Designing a minibinder for a 4Fe-4S dicluster protein

How does a small helical protein grip a surface that mixes oily side chains, exposed backbone and scattered charges? Covering nonpolar groups is generally favorable, but each polar group taken out of water needs a new partner. That is the problem posed by this site on the 4Fe-4S dicluster domain-containing protein from a Deltaproteobacteria bacterium.

Target sequence: MMDKALVINPEKCTGCHSCEMVCSLHHDGECSLILSRIGIMKTGGGGSRENIPMVCQQCRDPLCAEACVMGAISRNEETGALIVNEDLCIGCKTCVIACPLGGVLYHAMKAYAMKCDLCDGDPQCVKSCVYGALEYLPMDEWGRRKRLKGAENLVRLFDVLYR

Starting minibinder, 91 residues: GAEPAAIALAVRAILFSGGNEERFRRLLKRLFGLDDEEIDRLRDYAREFAKNKAFRRQLRQFLEQFGGLSEDELFEVFALNFRRTMDQIYQ

A model of the two together, with the target as the first chain:
Amino acid sequence: MMDKALVINPEKCTGCHSCEMVCSLHHDGECSLILSRIGIMKTGGGGSRENIPMVCQQCRDPLCAEACVMGAISRNEETGALIVNEDLCIGCKTCVIACPLGGVLYHAMKAYAMKCDLCDGDPQCVKSCVYGALEYLPMDEWGRRKRLKGAENLVRLFDVLYR
Amino acid sequence: GAEPAAIALAVRAILFSGGNEERFRRLLKRLFGLDDEEIDRLRDYAREFAKNKAFRRQLRQFLEQFGGLSEDELFEVFALNFRRTMDQIYQ
Repeated sequence: MMDKALVINPEKCTGCHSCEMVCSLHHDGECSLILSRIGIMKTGGGGSRENIPMVCQQCRDPLCAEACVMGAISRNEETGALIVNEDLCIGCKTCVIACPLGGVLYHAMKAYAMKCDLCDGDPQCVKSCVYGALEYLPMDEWGRRKRLKGAENLVRLFDVLYR
Repeated sequence: GAEPAAIALAVRAILFSGGNEERFRRLLKRLFGLDDEEIDRLRDYAREFAKNKAFRRQLRQFLEQFGGLSEDELFEVFALNFRRTMDQIYQ
């Protein structure tokens, strides 16, 4: 069983949108920023601009699945990805709202929720990224280095929430 | 209490505002037509929801991915995510 995750290195992202094109092509047969389940967030302004790939984090305790009254969101046990069952989804958008990270989106033309499914363990976005901004790595190797950096932001974020 | 989805939305709006109470209230009034009493109740629910173990774990995972972002960049990402969600809901 593979215990791998998408790793995002925003400092390497050029904002080229290749990941968005292959994501929509893979899932919906056409290149479309609107249909992409990964999005490039532009945080720019000041003296520098950053491109931040944003995609579902495949949470251990998923609020999207908890919010779904139809039981349409379940975990693929081989990859760990949370999967939306399109046959059960009624298009209520509750999961889209419930995800605090913006990882669940809505497919307006098909009228159901859509989100990253890791491409069944073969992430196309990683394969298309020639800059190394997206990787698909074992969780334990990636997590150790990133956890030390994230702690400072966690304190600040919770200070904002509890003010 | 409030629906989990409504509470999650309120938390995202607080993060979007960067903790600025006036901006938070203005946003909710414009988007949802809420009065001050309704906003006060949502804020209180959002603060209780922020103690939720699953929500805190999700934020931890997020911050671990994006540990190199500045505070301003992080709040801007939350603002962009909030706008995208609203676009998805109220197309």

All structures and outcomes here come from computation, and none from experiment. Each mutant is made from and compared with the template, meaning the best design so far.

1. Problem: What happens when the starting binder takes Gln65 to Asn and Phe66 to Tyr in helix 4, plus Ile89 to Val in helix 5? Solution: The mutant is a far better predicted binder and becomes the template. Tyr66 keeps the ring against target Ile8, Ile52 and Met54, loses Pro10, and adds a hydrogen bond to the Pro53 backbone. The shorter Asn65 preserves hydrogen bonds to target Gln57 and the Leu6 and Ile8 backbones. Val89 still meets target Ile97 but loses a backbone hydrogen bond to Lys93. Pairing the tyrosine hydroxyl plausibly helps, though no edit can be credited alone.

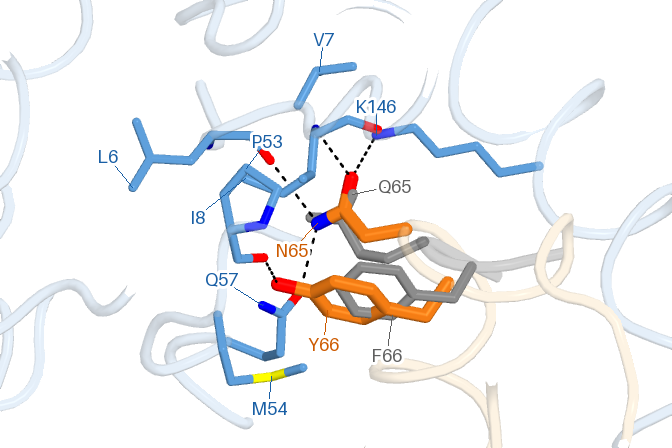
Gln65 to Asn and Phe66 to Tyr near target Leu6, Ile8, Pro53, Met54 and Gln57, with old side chains gray, new ones orange and target residues blue. In every panel, a dashed line is a polar contact in that particular model; the description keeps to bonds found in a majority of the models.

2. Problem: How does the binder respond to Phe75 to Arg in helix 5? Solution: It becomes a poorer predicted binder, so the template stands. Phe75 lies against target Leu157 and Val160, whereas arginine finds no lasting partner. A charged group probably suits these nonpolar surroundings less well than an aromatic ring.

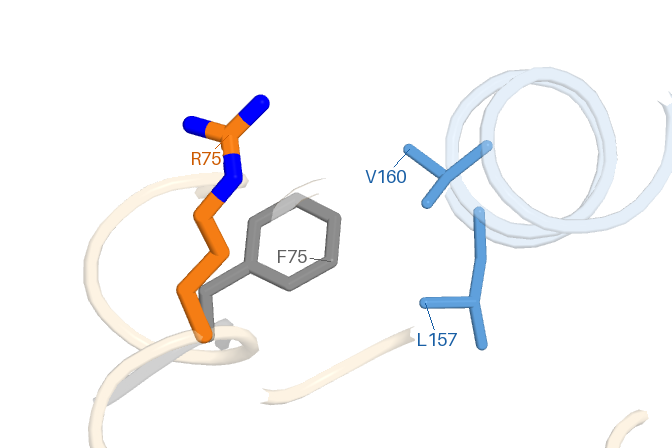
Phe75 to Arg, with target Leu157 and Val160.

3. Problem: What comes of Leu59 to Met and Arg60 to Glu in binder helix 4? Solution: A better predicted binder results, and both edits are kept. Leu59 touches target Phe158, while the flexible methionine also reaches Pro100 and Leu101. Binder position 60 contacts target Leu154 with either charge. Wider nonpolar coverage may explain the gain, but the charge reversal could contribute too.

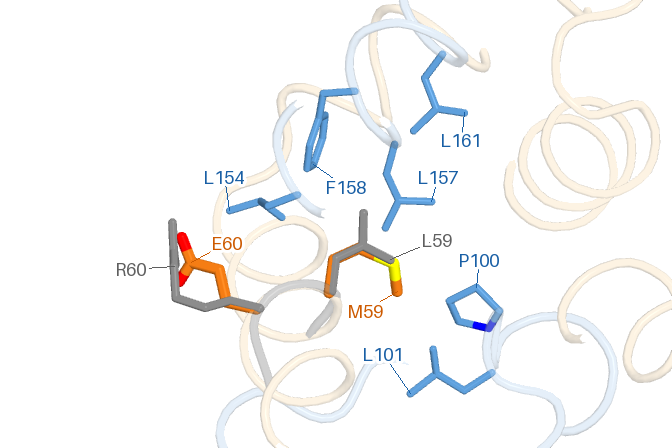
Leu59 to Met and Arg60 to Glu, with target Pro100, Leu101, Leu154 and Phe158.

4. Problem: What do Arg43 to Gln and Arg47 to Leu do in binder helix 3? Solution: They give a poorer predicted binder and are dropped. Arg43 only grazes target Val160 and Arg163, and glutamine makes no stable contact. Leu47 touches target Leu161 but gives up Arg47's hydrogen bond to the Arg163 backbone. The new nonpolar contact may not repay that loss, although the two edits cannot be separated.

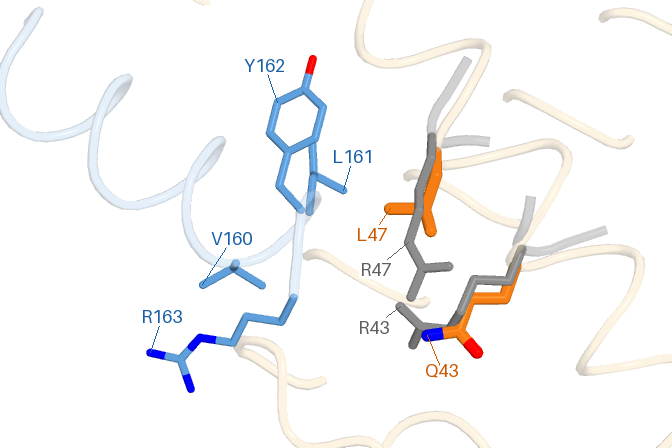
Arg43 to Gln and Arg47 to Leu, beside target Val160, Leu161, Tyr162 and Arg163.

5. Problem: How does Leu80 to Asn in binder helix 5 fare? Solution: This mutant is a poorer predicted binder, and Leu80 stays. Both side chains rest against target Met41, so the difference probably lies in their chemistry. Leucine matches the oily methionine, while an amide is costly to remove from water.

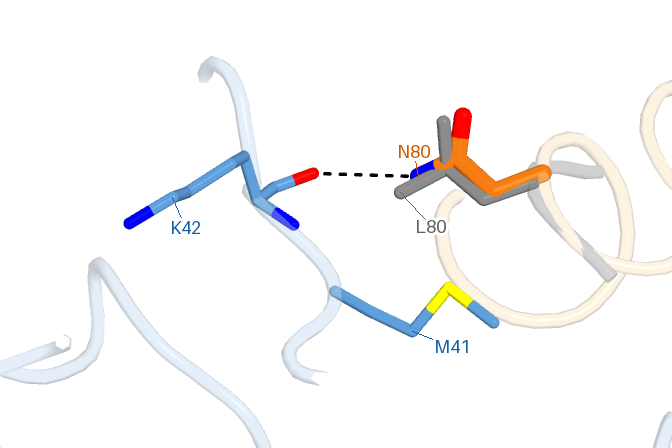
Leu80 to Asn, with target Met41 and Lys42.

6. Problem: What follows from Gln88 to Asn in binder helix 5? Solution: The shorter amide makes a poorer predicted binder, leaving the template unchanged. Asn88 retains contact with target Leu105 and Tyr106, including the hydrogen bond to the Tyr106 backbone, but its own backbone no longer bonds to target Lys93. Binder Arg84 also switches backbone partners, from target Gly102 to Ser36. Glutamine's extra methylene may let the original bonds form together.

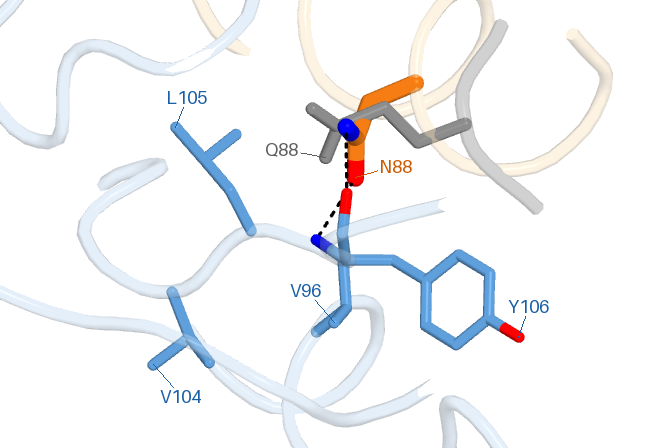
Gln88 to Asn, among target Val96, Val104, Leu105 and Tyr106.

7. Problem: What is the effect of Asn52 to Arg, in the loop between binder helices 3 and 4? Solution: The result is a better predicted binder and the new template. Asn52 has no persistent contact, whereas arginine forms a salt bridge with target Glu66. Its length and positive charge seem to bring this acidic partner within reach.

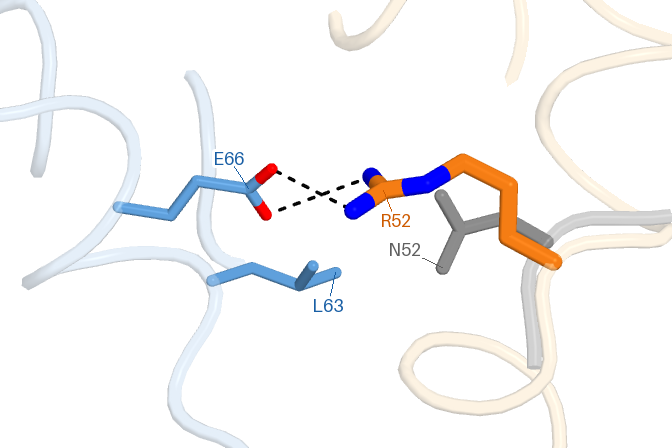
Asn52 to Arg, with target Leu63 and Glu66.

8. Problem: How does Ile14 to Phe in binder helix 1 turn out? Solution: It yields a better predicted binder and is carried forward. Ile14 touches target Val160 and Leu161, yet phenylalanine has no consistent target partner, so direct contact does not explain the gain. Nearby, binder Val11 gains target Pro100, and binder Leu15 moves from target Leu161 to Pro100 and Leu101, while some other helix 1 contacts lapse. The ring may act indirectly, changing how the helix sits.

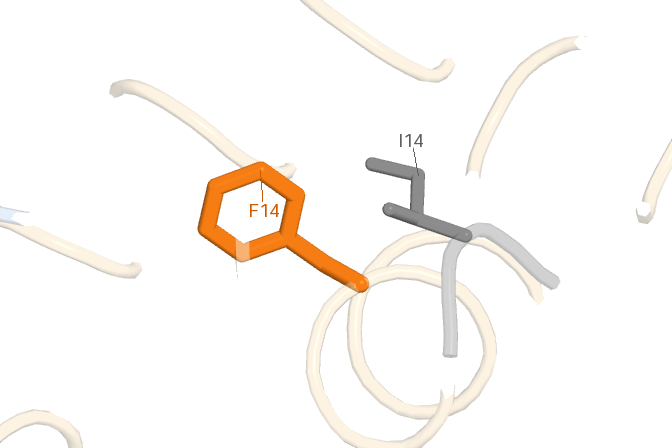
Ile14 to Phe, with the old binder laid onto the new pose and no target residue close enough to draw.

9. Problem: What does Phe49 to Tyr in binder helix 3 do? Solution: One added hydroxyl makes a far poorer predicted binder, and the edit is discarded. Phe49 sits against target Leu63, while tyrosine only brushes Leu63 and Ala98. Despite gains around target Leu161 and Tyr162, binder Val11 and Leu15 leave target Pro100. The hydroxyl may fit this nonpolar spot badly enough to disturb the wider interface.

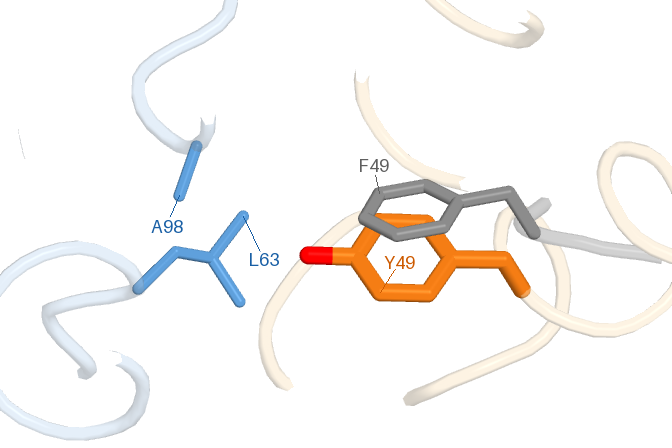
Phe49 to Tyr, with target Leu63 and Ala98.

10. Problem: What if the binder takes Asp44 to Ser in helix 3, with Leu80 to Asn and Met86 to Ile in helix 5? Solution: The combination is a far poorer predicted binder and is set aside. Neither residue at binder position 44 holds a target contact. Asn80 again puts an amide against target Met41, and Ile86 loses methionine's contact with target Ile97. Both helix 5 edits may weaken nonpolar packing, but each edit's share is unknown.

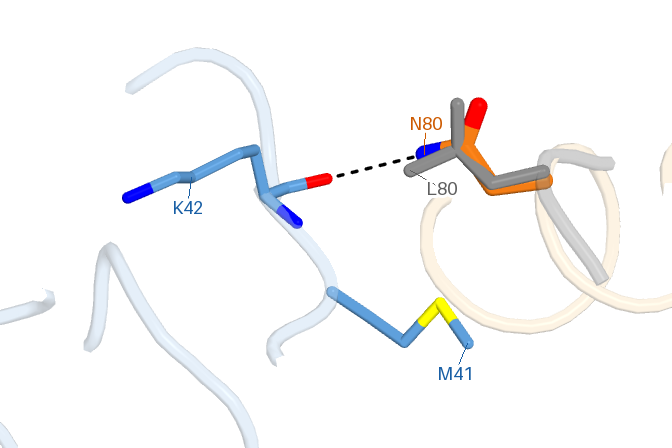
The Leu80 to Asn edit of this mutant, beside target Met41 and Lys42.

11. Problem: How does Leu80 to Asn behave alone on the present template? Solution: Once more the mutant is a poorer predicted binder, so leucine remains. This time asparagine exchanges the contact with target Met41 for a hydrogen bond to the Lys42 backbone, and binder Glu73 loses a hydrogen bond to target Ser48. Even with a polar partner, the amide apparently cannot replace leucine's packing.

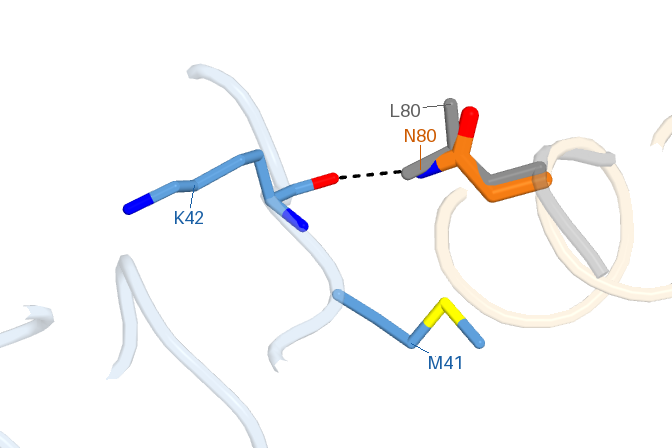
Leu80 to Asn, shown with target Met41 and Lys42.

12. Problem: What happens when Phe75 to Arg and Leu80 to Asn are combined in binder helix 5? Solution: Together they make a far poorer predicted binder, and neither is kept. In this template Phe75 has no regular target contact, while Arg75 reaches target Leu157. Asn80 stays against target Met41. The whole binder shifts, and its Val11 and Leu15 lose target Pro100. Each edit is unfavorable alone, and both put polar groups beside nonpolar ones, a likely source of the penalty.

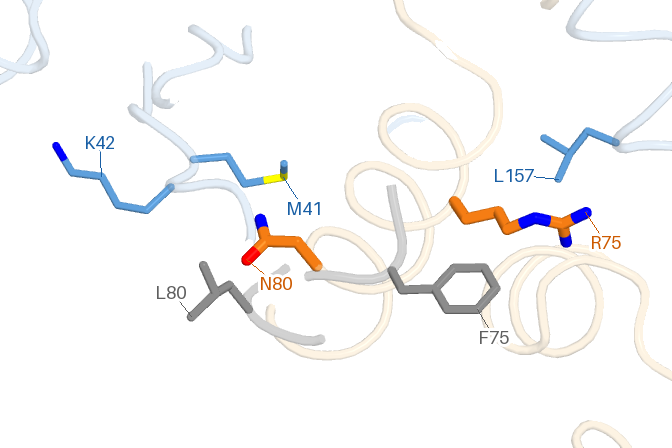
Phe75 to Arg and Leu80 to Asn, with target Met41, Lys42 and Leu157.

13. Problem: What results from Phe49 to Tyr in binder helix 3, plus Val77 to Leu and Leu80 to Asn in helix 5? Solution: This is a far poorer predicted binder, and the template holds. Tyr49 keeps target Leu63 here, Leu77 keeps target Met41 and Met54 but loses Ile52, and Asn80 trades target Met41 for the Lys42 backbone. The edits at 49 and 80 are each unfavorable alone, so the loss cannot be pinned on Leu77.

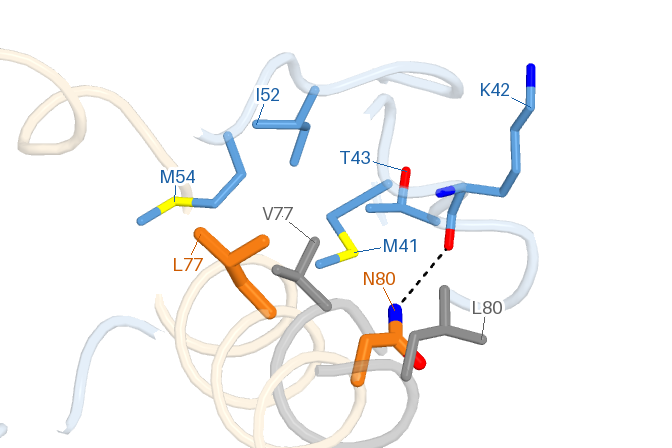
Val77 to Leu and Leu80 to Asn, with target Met41, Lys42, Ile52 and Met54.

14. Problem: How do Ala50 to Arg in binder helix 3 and Val77 to Leu in helix 5 fare together? Solution: The pair gives a poorer predicted binder and is not retained. Ala50 has no stable contact, while arginine touches target Leu161 and hydrogen bonds to its backbone. Leu77 meets target Met41, Ile52 and Met54, as valine does. These contacts do not explain the decline, though it may matter that binder Leu15 and Phe16 both lose target Leu101.

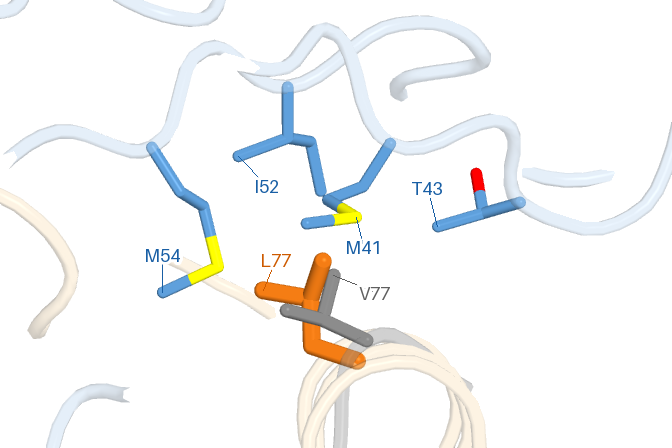
Val77 to Leu, among target Met41, Thr43, Ile52 and Met54.

15. Problem: What is the effect of Leu28 to Met in binder helix 2? Solution: A far poorer predicted binder emerges, so Leu28 stays. Neither residue steadily engages the target, leaving no direct explanation. Helix 1 gains contacts with target Ile97 and Cys99 and loses others with Pro100 and Leu101, which suggests that a change within the binder can spread to the interface.

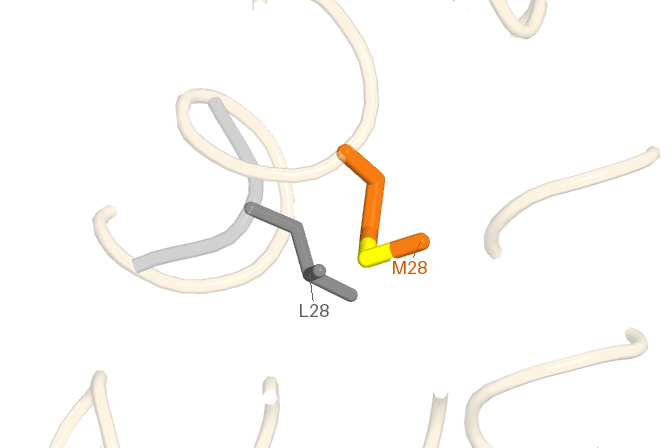
Leu28 to Met, with the old binder overlaid on the new pose and no target residue near enough to show.

16. Problem: What does Ala50 to Arg in binder helix 3 do alone? Solution: It produces a far poorer predicted binder, and alanine is retained. Where alanine has no lasting partner, arginine bonds to the target Leu161 backbone and touches Tyr162. However, binder Val11 and Leu15 lose target Pro100, and Leu15 also loses Leu101, so the new contacts may come at helix 1's expense. The smaller decline in mutant 14 hints that Leu77 softens the effect.

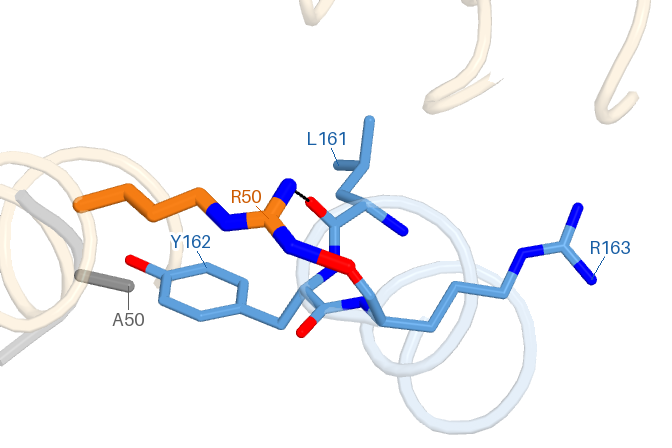
Ala50 to Arg, with target Leu161, Tyr162 and Arg163.

The best design overall is mutant 8, a far better predicted binder than the start, with a confidently modelled interface. It carries Ile14 to Phe, Asn52 to Arg, Leu59 to Met, Arg60 to Glu, Gln65 to Asn, Phe66 to Tyr and Ile89 to Val.

Final sequence: GAEPAAIALAVRAFLFSGGNEERFRRLLKRLFGLDDEEIDRLRDYAREFAKRKAFRRQMEQFLENYGGLSEDELFEVFALNFRRTMDQVYQ

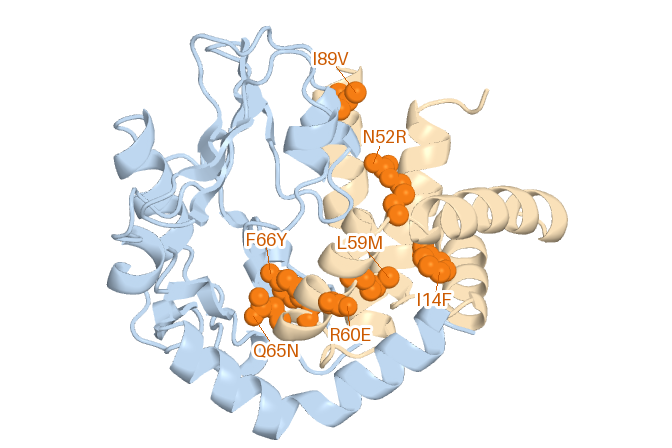
The whole final complex, with the target pale blue, the binder pale orange and side chains that differ from the start as orange spheres.

What does this target want from a binder? The predictions favor nonpolar side chains over its oily patches: binder Phe49 on target Leu63, Leu80 on Met41, and Val11, Leu15 and Phe16 around Pro100 and Leu101. They also favor polar groups that reach a definite partner: binder Arg52 for target Glu66, and Gln88 for Lys93 and Tyr106. In the model, binder Arg12, Asn65, Tyr66, Asn81 and Arg84 pair with target backbone, while binder Arg57 and Glu73 form salt bridges with target Asp61 and Arg49. Binder Asn65, Tyr66 and Val89 are supported only as a group, as are Met59 and Glu60.

On the binder, the predictions disfavor tyrosine at 49, arginine at 50 or 75, asparagine at 80 or 88, and the joint change to Gln43 and Leu47. They prefer Phe14 and Leu28 although neither steadily touches the target, and they generally favor keeping helix 1 seated on target Pro100 and Leu101 over gaining an isolated contact elsewhere.